Q: The target is a ubiquitin-like domain-containing protein from Rotaria, possibly just one domain of it: MYFLVLFEPTGERIIYQNEKPSETVTVKDLLEWITDRFHFETGTGEIGNRRLSLLYDNTELQLHWFLRDINIRFGATVKCAVIEG

The starting nanobody, numbered sequentially, is: EVQLQESGGGLVQAGGSLRLSCAASGSISIFDVLGWYRQAPGKQREVVAVIFRGGSTEYVDSVKGRFTISRDNAKNTVYLQMNSLKPEDTAVYYCNVQRNGRTITQEWGKGTLVTVSS

Modelled complex:
């Protein structure tokens, strides 16, 4: 499974490529993968309620969802954005 | 660090063809993803086509069947064959290489303009 990710804090666009079946990968797993690759620290209590979230088609993706259930198409962008709370 | 130089852009009539080349200053075999992106005036940059290290390819729906991405590792060059061009393909086309290490690294070309007139 692969799709385009926009990492909004830096404006970088990457192609996410997952070697595991999409039914075993959650939104939380993807977000952790992104955070690790960009060395982004999401410490608790830092600067209020800031956290990273994933958005697709203007919908915030819930952490427990599996990627297989979201139907991400190749040409669409999954946005990784900093949001409040 | 690799530098990328696109060539092959220009003005073409609708229904025509162009072949874009992206010459790299070093080995492209080390990259996990090689790709072409485009940006039309007033729009966000969008992915067009990618080729993965293993040889598989992906295309956005608007170019499937018309565009073909390929690479020549010996020449450190990535290609985009564009057939059946439409006015909506008018954009600056950018080459990109991506390596998925501990930190994701990318290099971008400066772009080559493609103008498709009706």
């Amino acid at each position: 499974m692969y799709f385009l990710v926009l990492f909004e804090p830096t404006g970088e666009r990457i192609i996410y490529q997952n070697e595991k079946p999409s039914e075993t990968v959650t939104v939380k797993d993807l977000l952790e993968w992104i955070t690790d690759r960009f060395h982004f620290e999401t410490g608790t209590g830092e600067i209020g309620n800031r956290r990273l979230s994933l958005l697709y088609d203007n919908t915030e993706l819930q952490l427990h969802w599996f990627l297989r259930d979201i139907n991400i198409r190749f040409g669409a962008t999954v946005k990784c954005a900093v949001i409040e709370g | 660090e690799v530098q990328l130089q696109e060539s092959g852009g220009g003005l073409v009539q609708a229904g025509g063809s162009l072949r874009l080349s992206c010459a790299a200053s070093g080995s492209i075999s080390i990259f996990d993803v090689l790709g072409w992106y485009r940006q039309a005036p007033g729009k966000q940059r969008e992915v067009v086509a990618v080729i993965f290290r293993g040889g598989s390819t992906e295309y956005v729906d608007s170019v499937k069947g018309r565009f073909t991405i390929s690479r020549d590792n010996a020449k450190n060059t990535v290609y985009l064959q564009m057939n059946s061009l439409k006015p909506e393909d008018t954009a600056v086309y950018y080459c990109n290489v991506q390596r998925n290490g501990r930190t994701i690294t990318q290099e971008w070309g400066k772009g080559t303009l493609v103008t498709v007139s009706s």

How does it sit?

A: All structures and binding changes here are computed, not measured. The nanobody's CDR2 covers target Y2, I15, Q17 and F74. CDR3 hydrogen-bonds to the backbone of the target strand at R13 and I15, and reaches helix residues W33 and R37. Each round makes replacements in the template, the best nanobody so far.

Q: F52 packs against target Y2, I15 and Q17; R102 grazes target D36, R37 and H39; I104 contacts target I14, W33, R37 and F38. Is F52Q+R102Y+I104V a predicted gain, loss or neutral?

A: A large loss, with no reliable pose. Weakening two hydrophobic contacts may explain it, but no replacement is isolated.

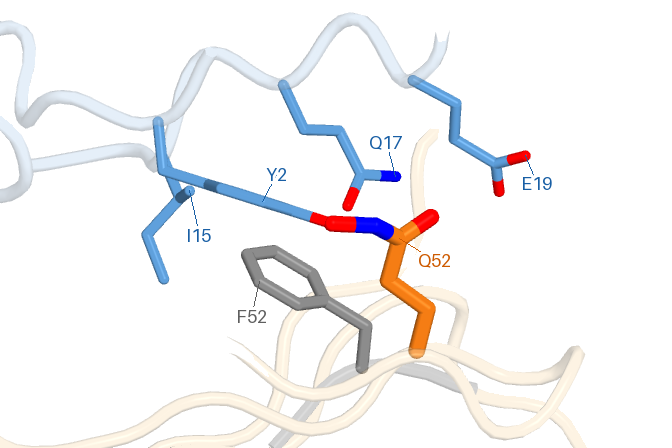
F52Q near target Y2, I15, Q17 and E19, with the old side chain gray, the new orange and target residues blue. Only one of the repeated predictions is pictured each time, with dashes for its possible hydrogen bonds; the description keeps to bonds found in a majority of the models.

Q: What is expected of F52N alone, at that same contact?

A: Likely impaired binding, and no dependable pose. A small polar amide probably covers target Y2 and I15 poorly.

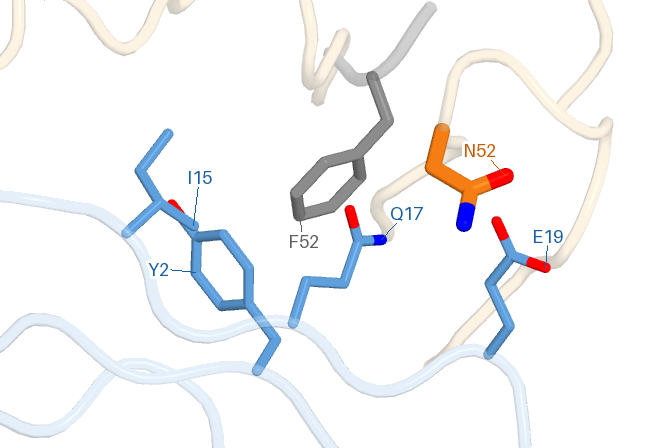
F52N beside target Y2, I15, Q17 and E19.

Q: V50 rests on target I15 and F74, Y59 brushes target F74, and G101's backbone bonds to target R37. How does V50F+Y59L+G101Y+R102Q affect predicted binding?

A: Very negatively; no convincing pose emerges. New rings at 50 and 101 could crowd the interface.

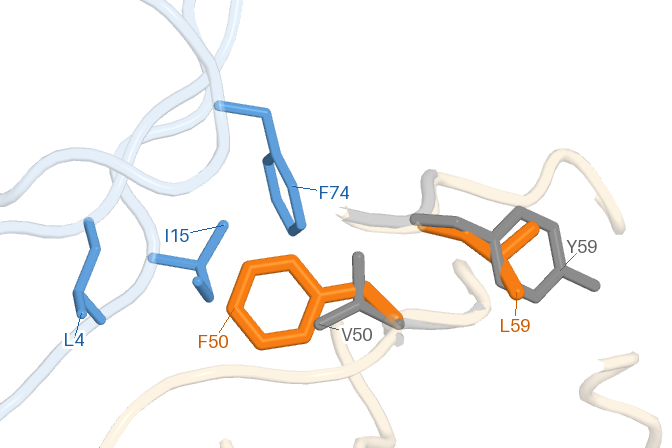
V50F+Y59L overlaid on the template's pose, near target L4, I15 and F74.

Q: R53 has no steady contact, and Q106 bonds to target R13's backbone. Is predicted binding better after V50I+F52L+R53K+Q106N?

A: Better, yes, and this becomes the template. I50 adds target Y2 to its contacts, L52 keeps only Y2, N106 retains the backbone bond, and K53 stays free. Fuller packing at 50 may help, though the credit is shared.

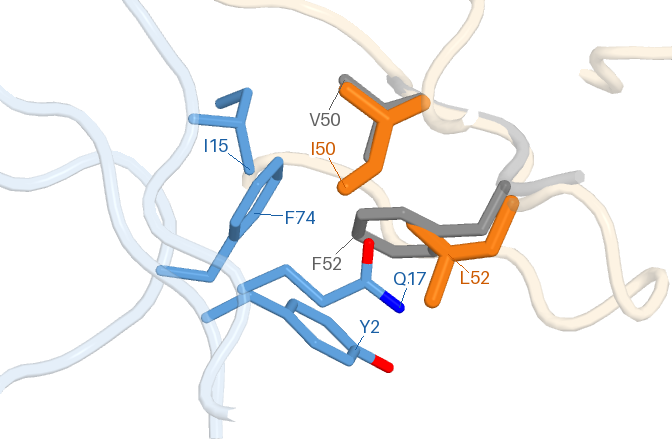
V50I+F52L with target Y2, I15, Q17 and F74.

Q: G101W replaces the glycine bonded to target R37. Predicted gain, loss or neutral?

A: A large loss, without a trustworthy pose. The loop may need glycine's small size or backbone freedom.

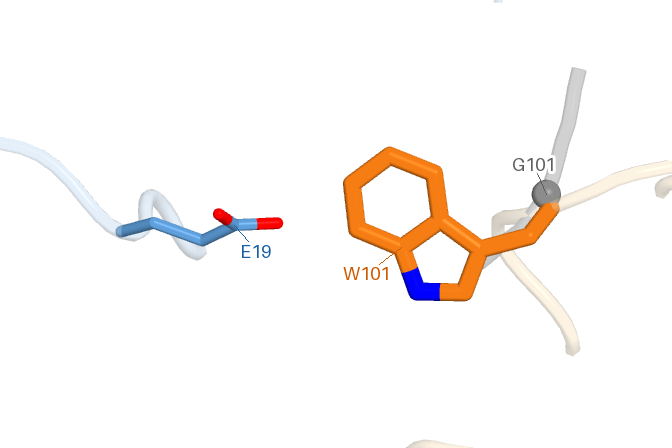
G101W near target E19.

Q: E58 lies against target Y2 and F74, and I104 against target I14, W33 and R37. What is expected of E58L+Y59M+G101S+I104L?

A: Likely far weaker binding, with the pose unresolved. Losing G101 is again a suspect, among other possibilities.

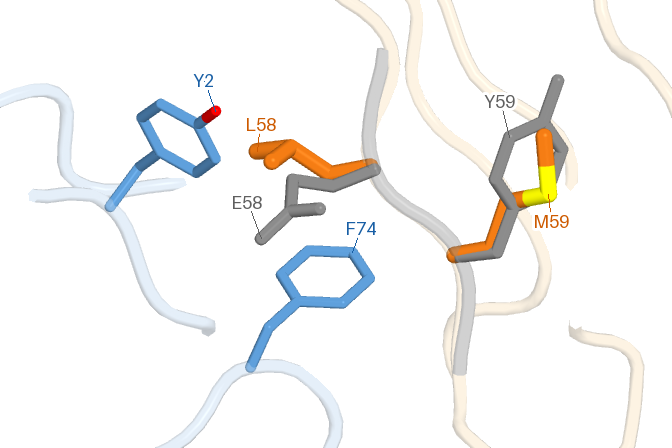
E58L+Y59M overlaid on the template's pose, near target Y2 and F74.

Q: I50 packs against target Y2, I15 and F74. How does I50N affect predicted binding?

A: Very negatively, leaving no credible pose. Burying an amide in that hydrophobic patch is probably costly.

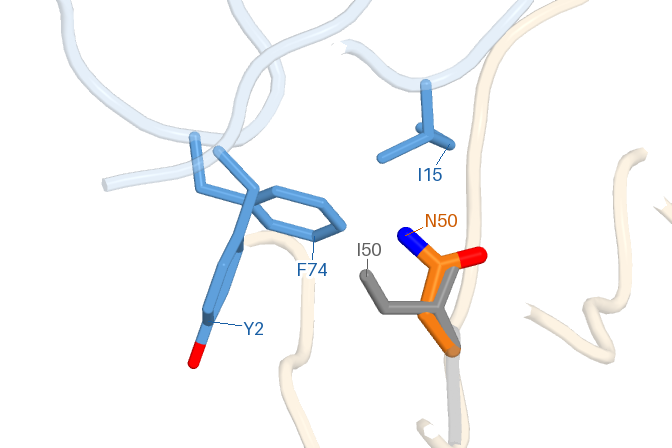
I50N overlaid on the template's pose, among target Y2, I15 and F74.

Q: N96 has no steady contact, while I104 meets the target's strand and helix. Is predicted binding better after N96V+I104F?

A: Yes, giving a new template with a shifted pose. V96 and Y37 pack on target I15, and N106 on target I14. F104 keeps target I14 and R37. There are costs: I50 leaves target I15, Q98 leaves target I14, G101's bond goes, and R45 nears the like-charged target R13. The new hydrophobic packing plausibly outweighs them.

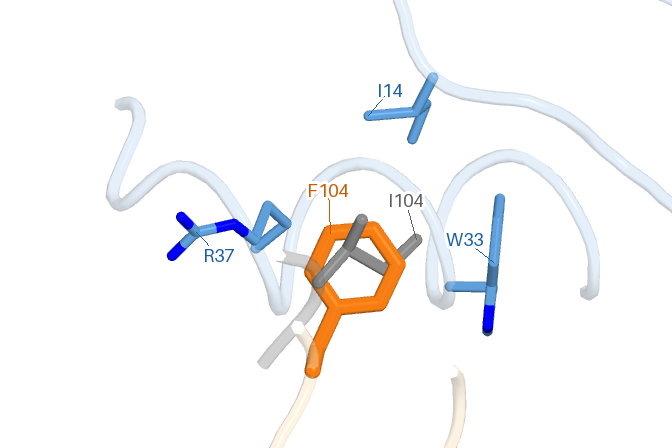
I104F with target I14, W33 and R37.

Q: I30 has no steady contact, V33 skims target I15 and Q17, and Y59 skims target F74. Is I30S+V33I+Y59H a predicted gain, loss or neutral?

A: A gain, carried forward. I33 packs against target Y2, I15 and Q17, while S30 and H59 add no contacts. The longer side chain at 33 is the likeliest contributor.

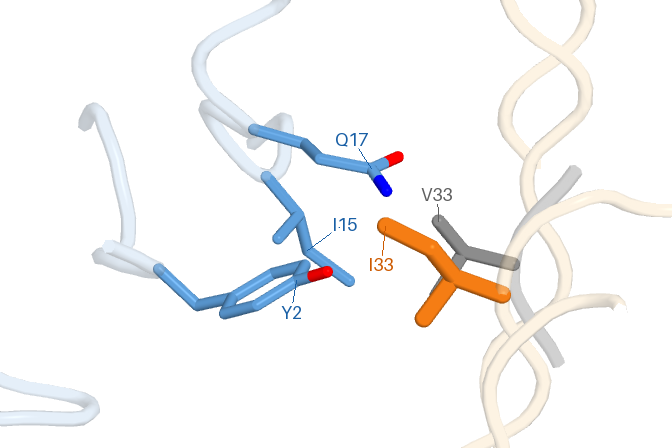
V33I with target Y2, I15 and Q17.

Q: H59 only grazes target F74. What is expected of H59I?

A: Likely comparable binding, so H59 stays. Isoleucine also just grazes it, suggesting a peripheral position.

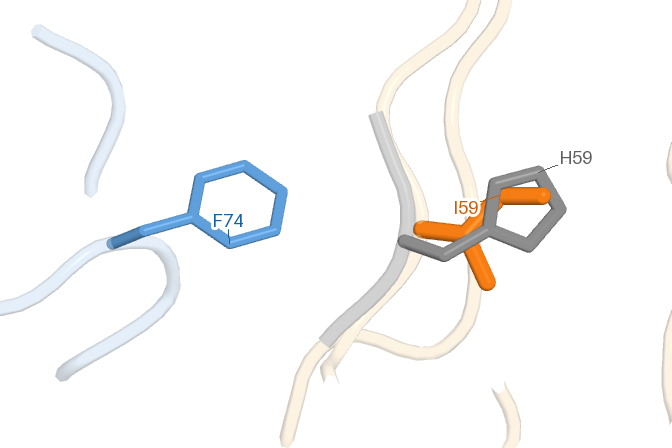
H59I beside target F74.

Q: I50 now contacts target Y2 and F74, and E58 contacts target F74. How does I50V+E58D affect predicted binding?

A: Negatively. D58 keeps target F74, but V50 loses it, and a hydrogen bond from N100 to target Q17 disappears. The shorter side chains probably fill the interface less well.

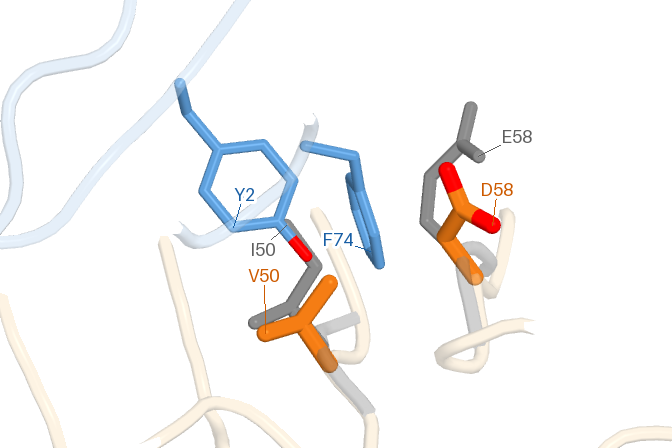
I50V+E58D with target Y2 and F74.

Q: T57 makes no steady contact. Is predicted binding better after T57L?

A: Better, yes; it joins the template. L57 makes no steady contact either, so the effect seems indirect. I50 regains target I15, L52 packs on target Q17, and K53's backbone bonds to that glutamine. Meanwhile I33 releases target Y2 and Q17, and V47 releases target F74.

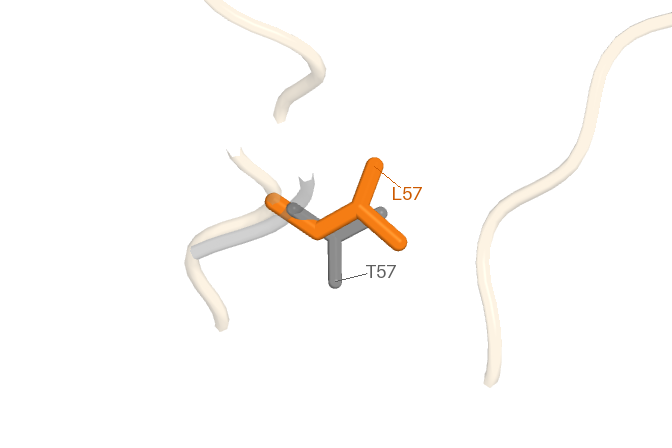
T57L, with no target residue close enough to draw.

Q: K53 also forms a salt bridge with target E19. N100 brushes target E19 and W33, and F104 contacts target I14 and R37. Is K53R+N100E+F104I a predicted gain, loss or neutral?

A: A loss. R53 engages target Q17 more but lacks the salt bridge, E100 approaches the like-charged target E19, and I104 trades target I14 for W33. Poorer charge pairing may be responsible.

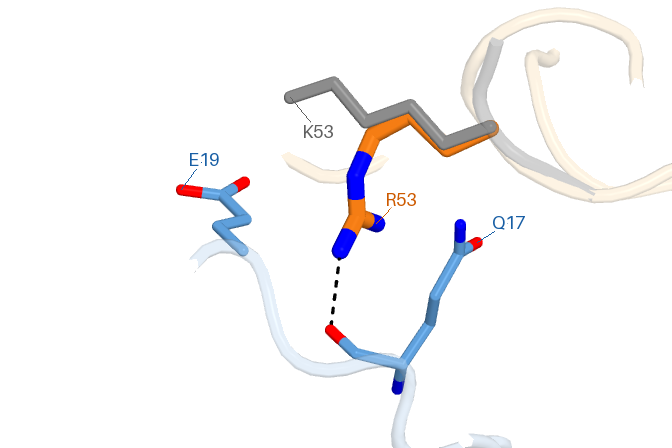
K53R with target Q17 and E19.

Q: I33 and Q98 pack on target I15, and Q98 bonds to its backbone. What is expected of I33L+K53L+Q98E?

A: Likely severe impairment, with no settled pose. Leucine cannot form K53's salt bridge, and glutamate lacks Q98's amide donor; either could matter.

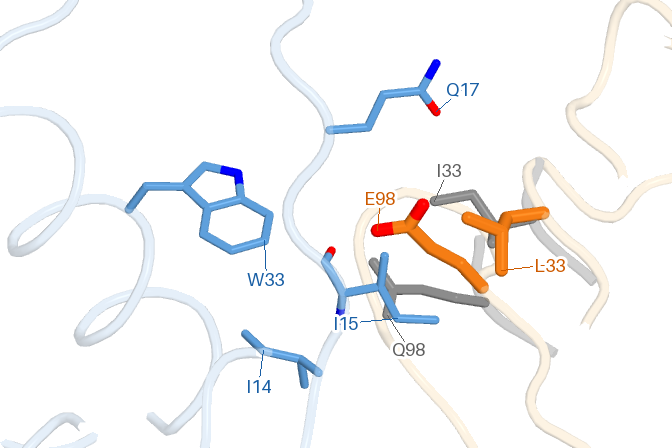
I33L+Q98E overlaid on the template's pose, near target I14, I15, Q17 and W33.

Q: How does K53R+N100H, replacing both residues near target E19, affect predicted binding?

A: Very negatively. The pose shifts, and neither new residue holds a steady contact. I50 loses target Y2 and I15, and L52 loses target Q17. I33 picks up target Y2 and Q17, and Q44 target T77, apparently too little to compensate. Both R53 variants lack the salt bridge, though neither isolates arginine.

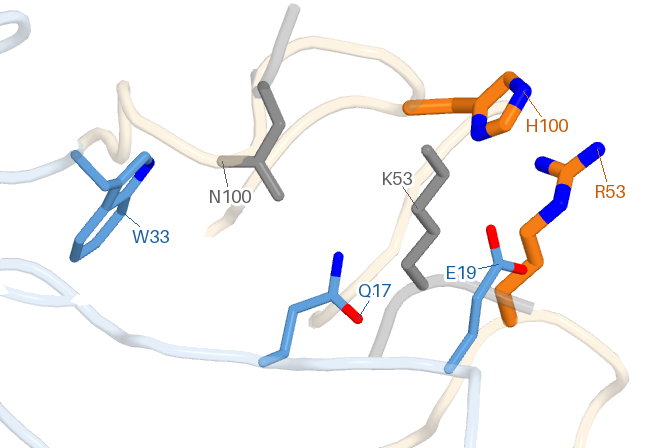
K53R+N100H with target Q17, E19 and W33.

Q: Q98 and N106 bond to the target backbone at I15 and R13, and N100 makes only glancing contact. Is predicted binding better after Q98I+N100T+N106Y?

A: No, much worse, with no reliable pose. Removing both amides probably unfastens CDR3 from the strand.

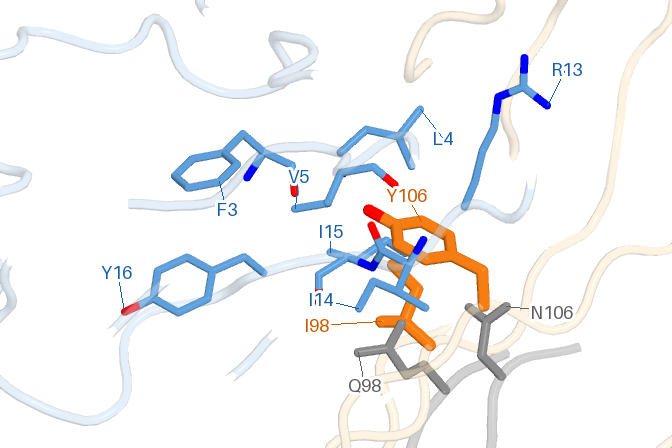
Q98I+N106Y overlaid on the template's pose, near target L4, R13, I14 and I15.

Q: Which design comes out best?

A: The T57L template, with a confidently modelled interface and predicted binding far better than the start: EVQLQESGGGLVQAGGSLRLSCAASGSISSFDILGWYRQAPGKQREVVAIILKGGSLEHVDSVKGRFTISRDNAKNTVYLQMNSLKPEDTAVYYCVVQRNGRTFTNEWGKGTLVTVSS

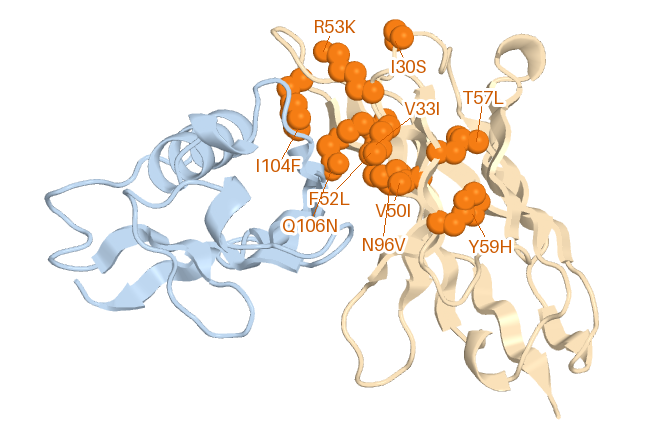
The final complex, target pale blue and nanobody pale orange, with side chains changed from the start as orange spheres.

Q: What does this target want from a binder?

A: The predictions favor hydrophobic cover for target Y2 and I15, from nanobody I33, Y37, I50, L52 and V96, with F104 against target I14 and R37 and W108 against target L4 and R13. They favor amides at 98 and 106 to bond with the strand's backbone, lysine at 53 opposite target E19, and leucine at 57, apparently acting indirectly. Position 59 looks tolerant. They disfavor asparagine at 50 or 52, tryptophan in place of G101 and, less certainly, an acid near target E19. Many of these preferences come from combined replacements, so individual contributions remain uncertain.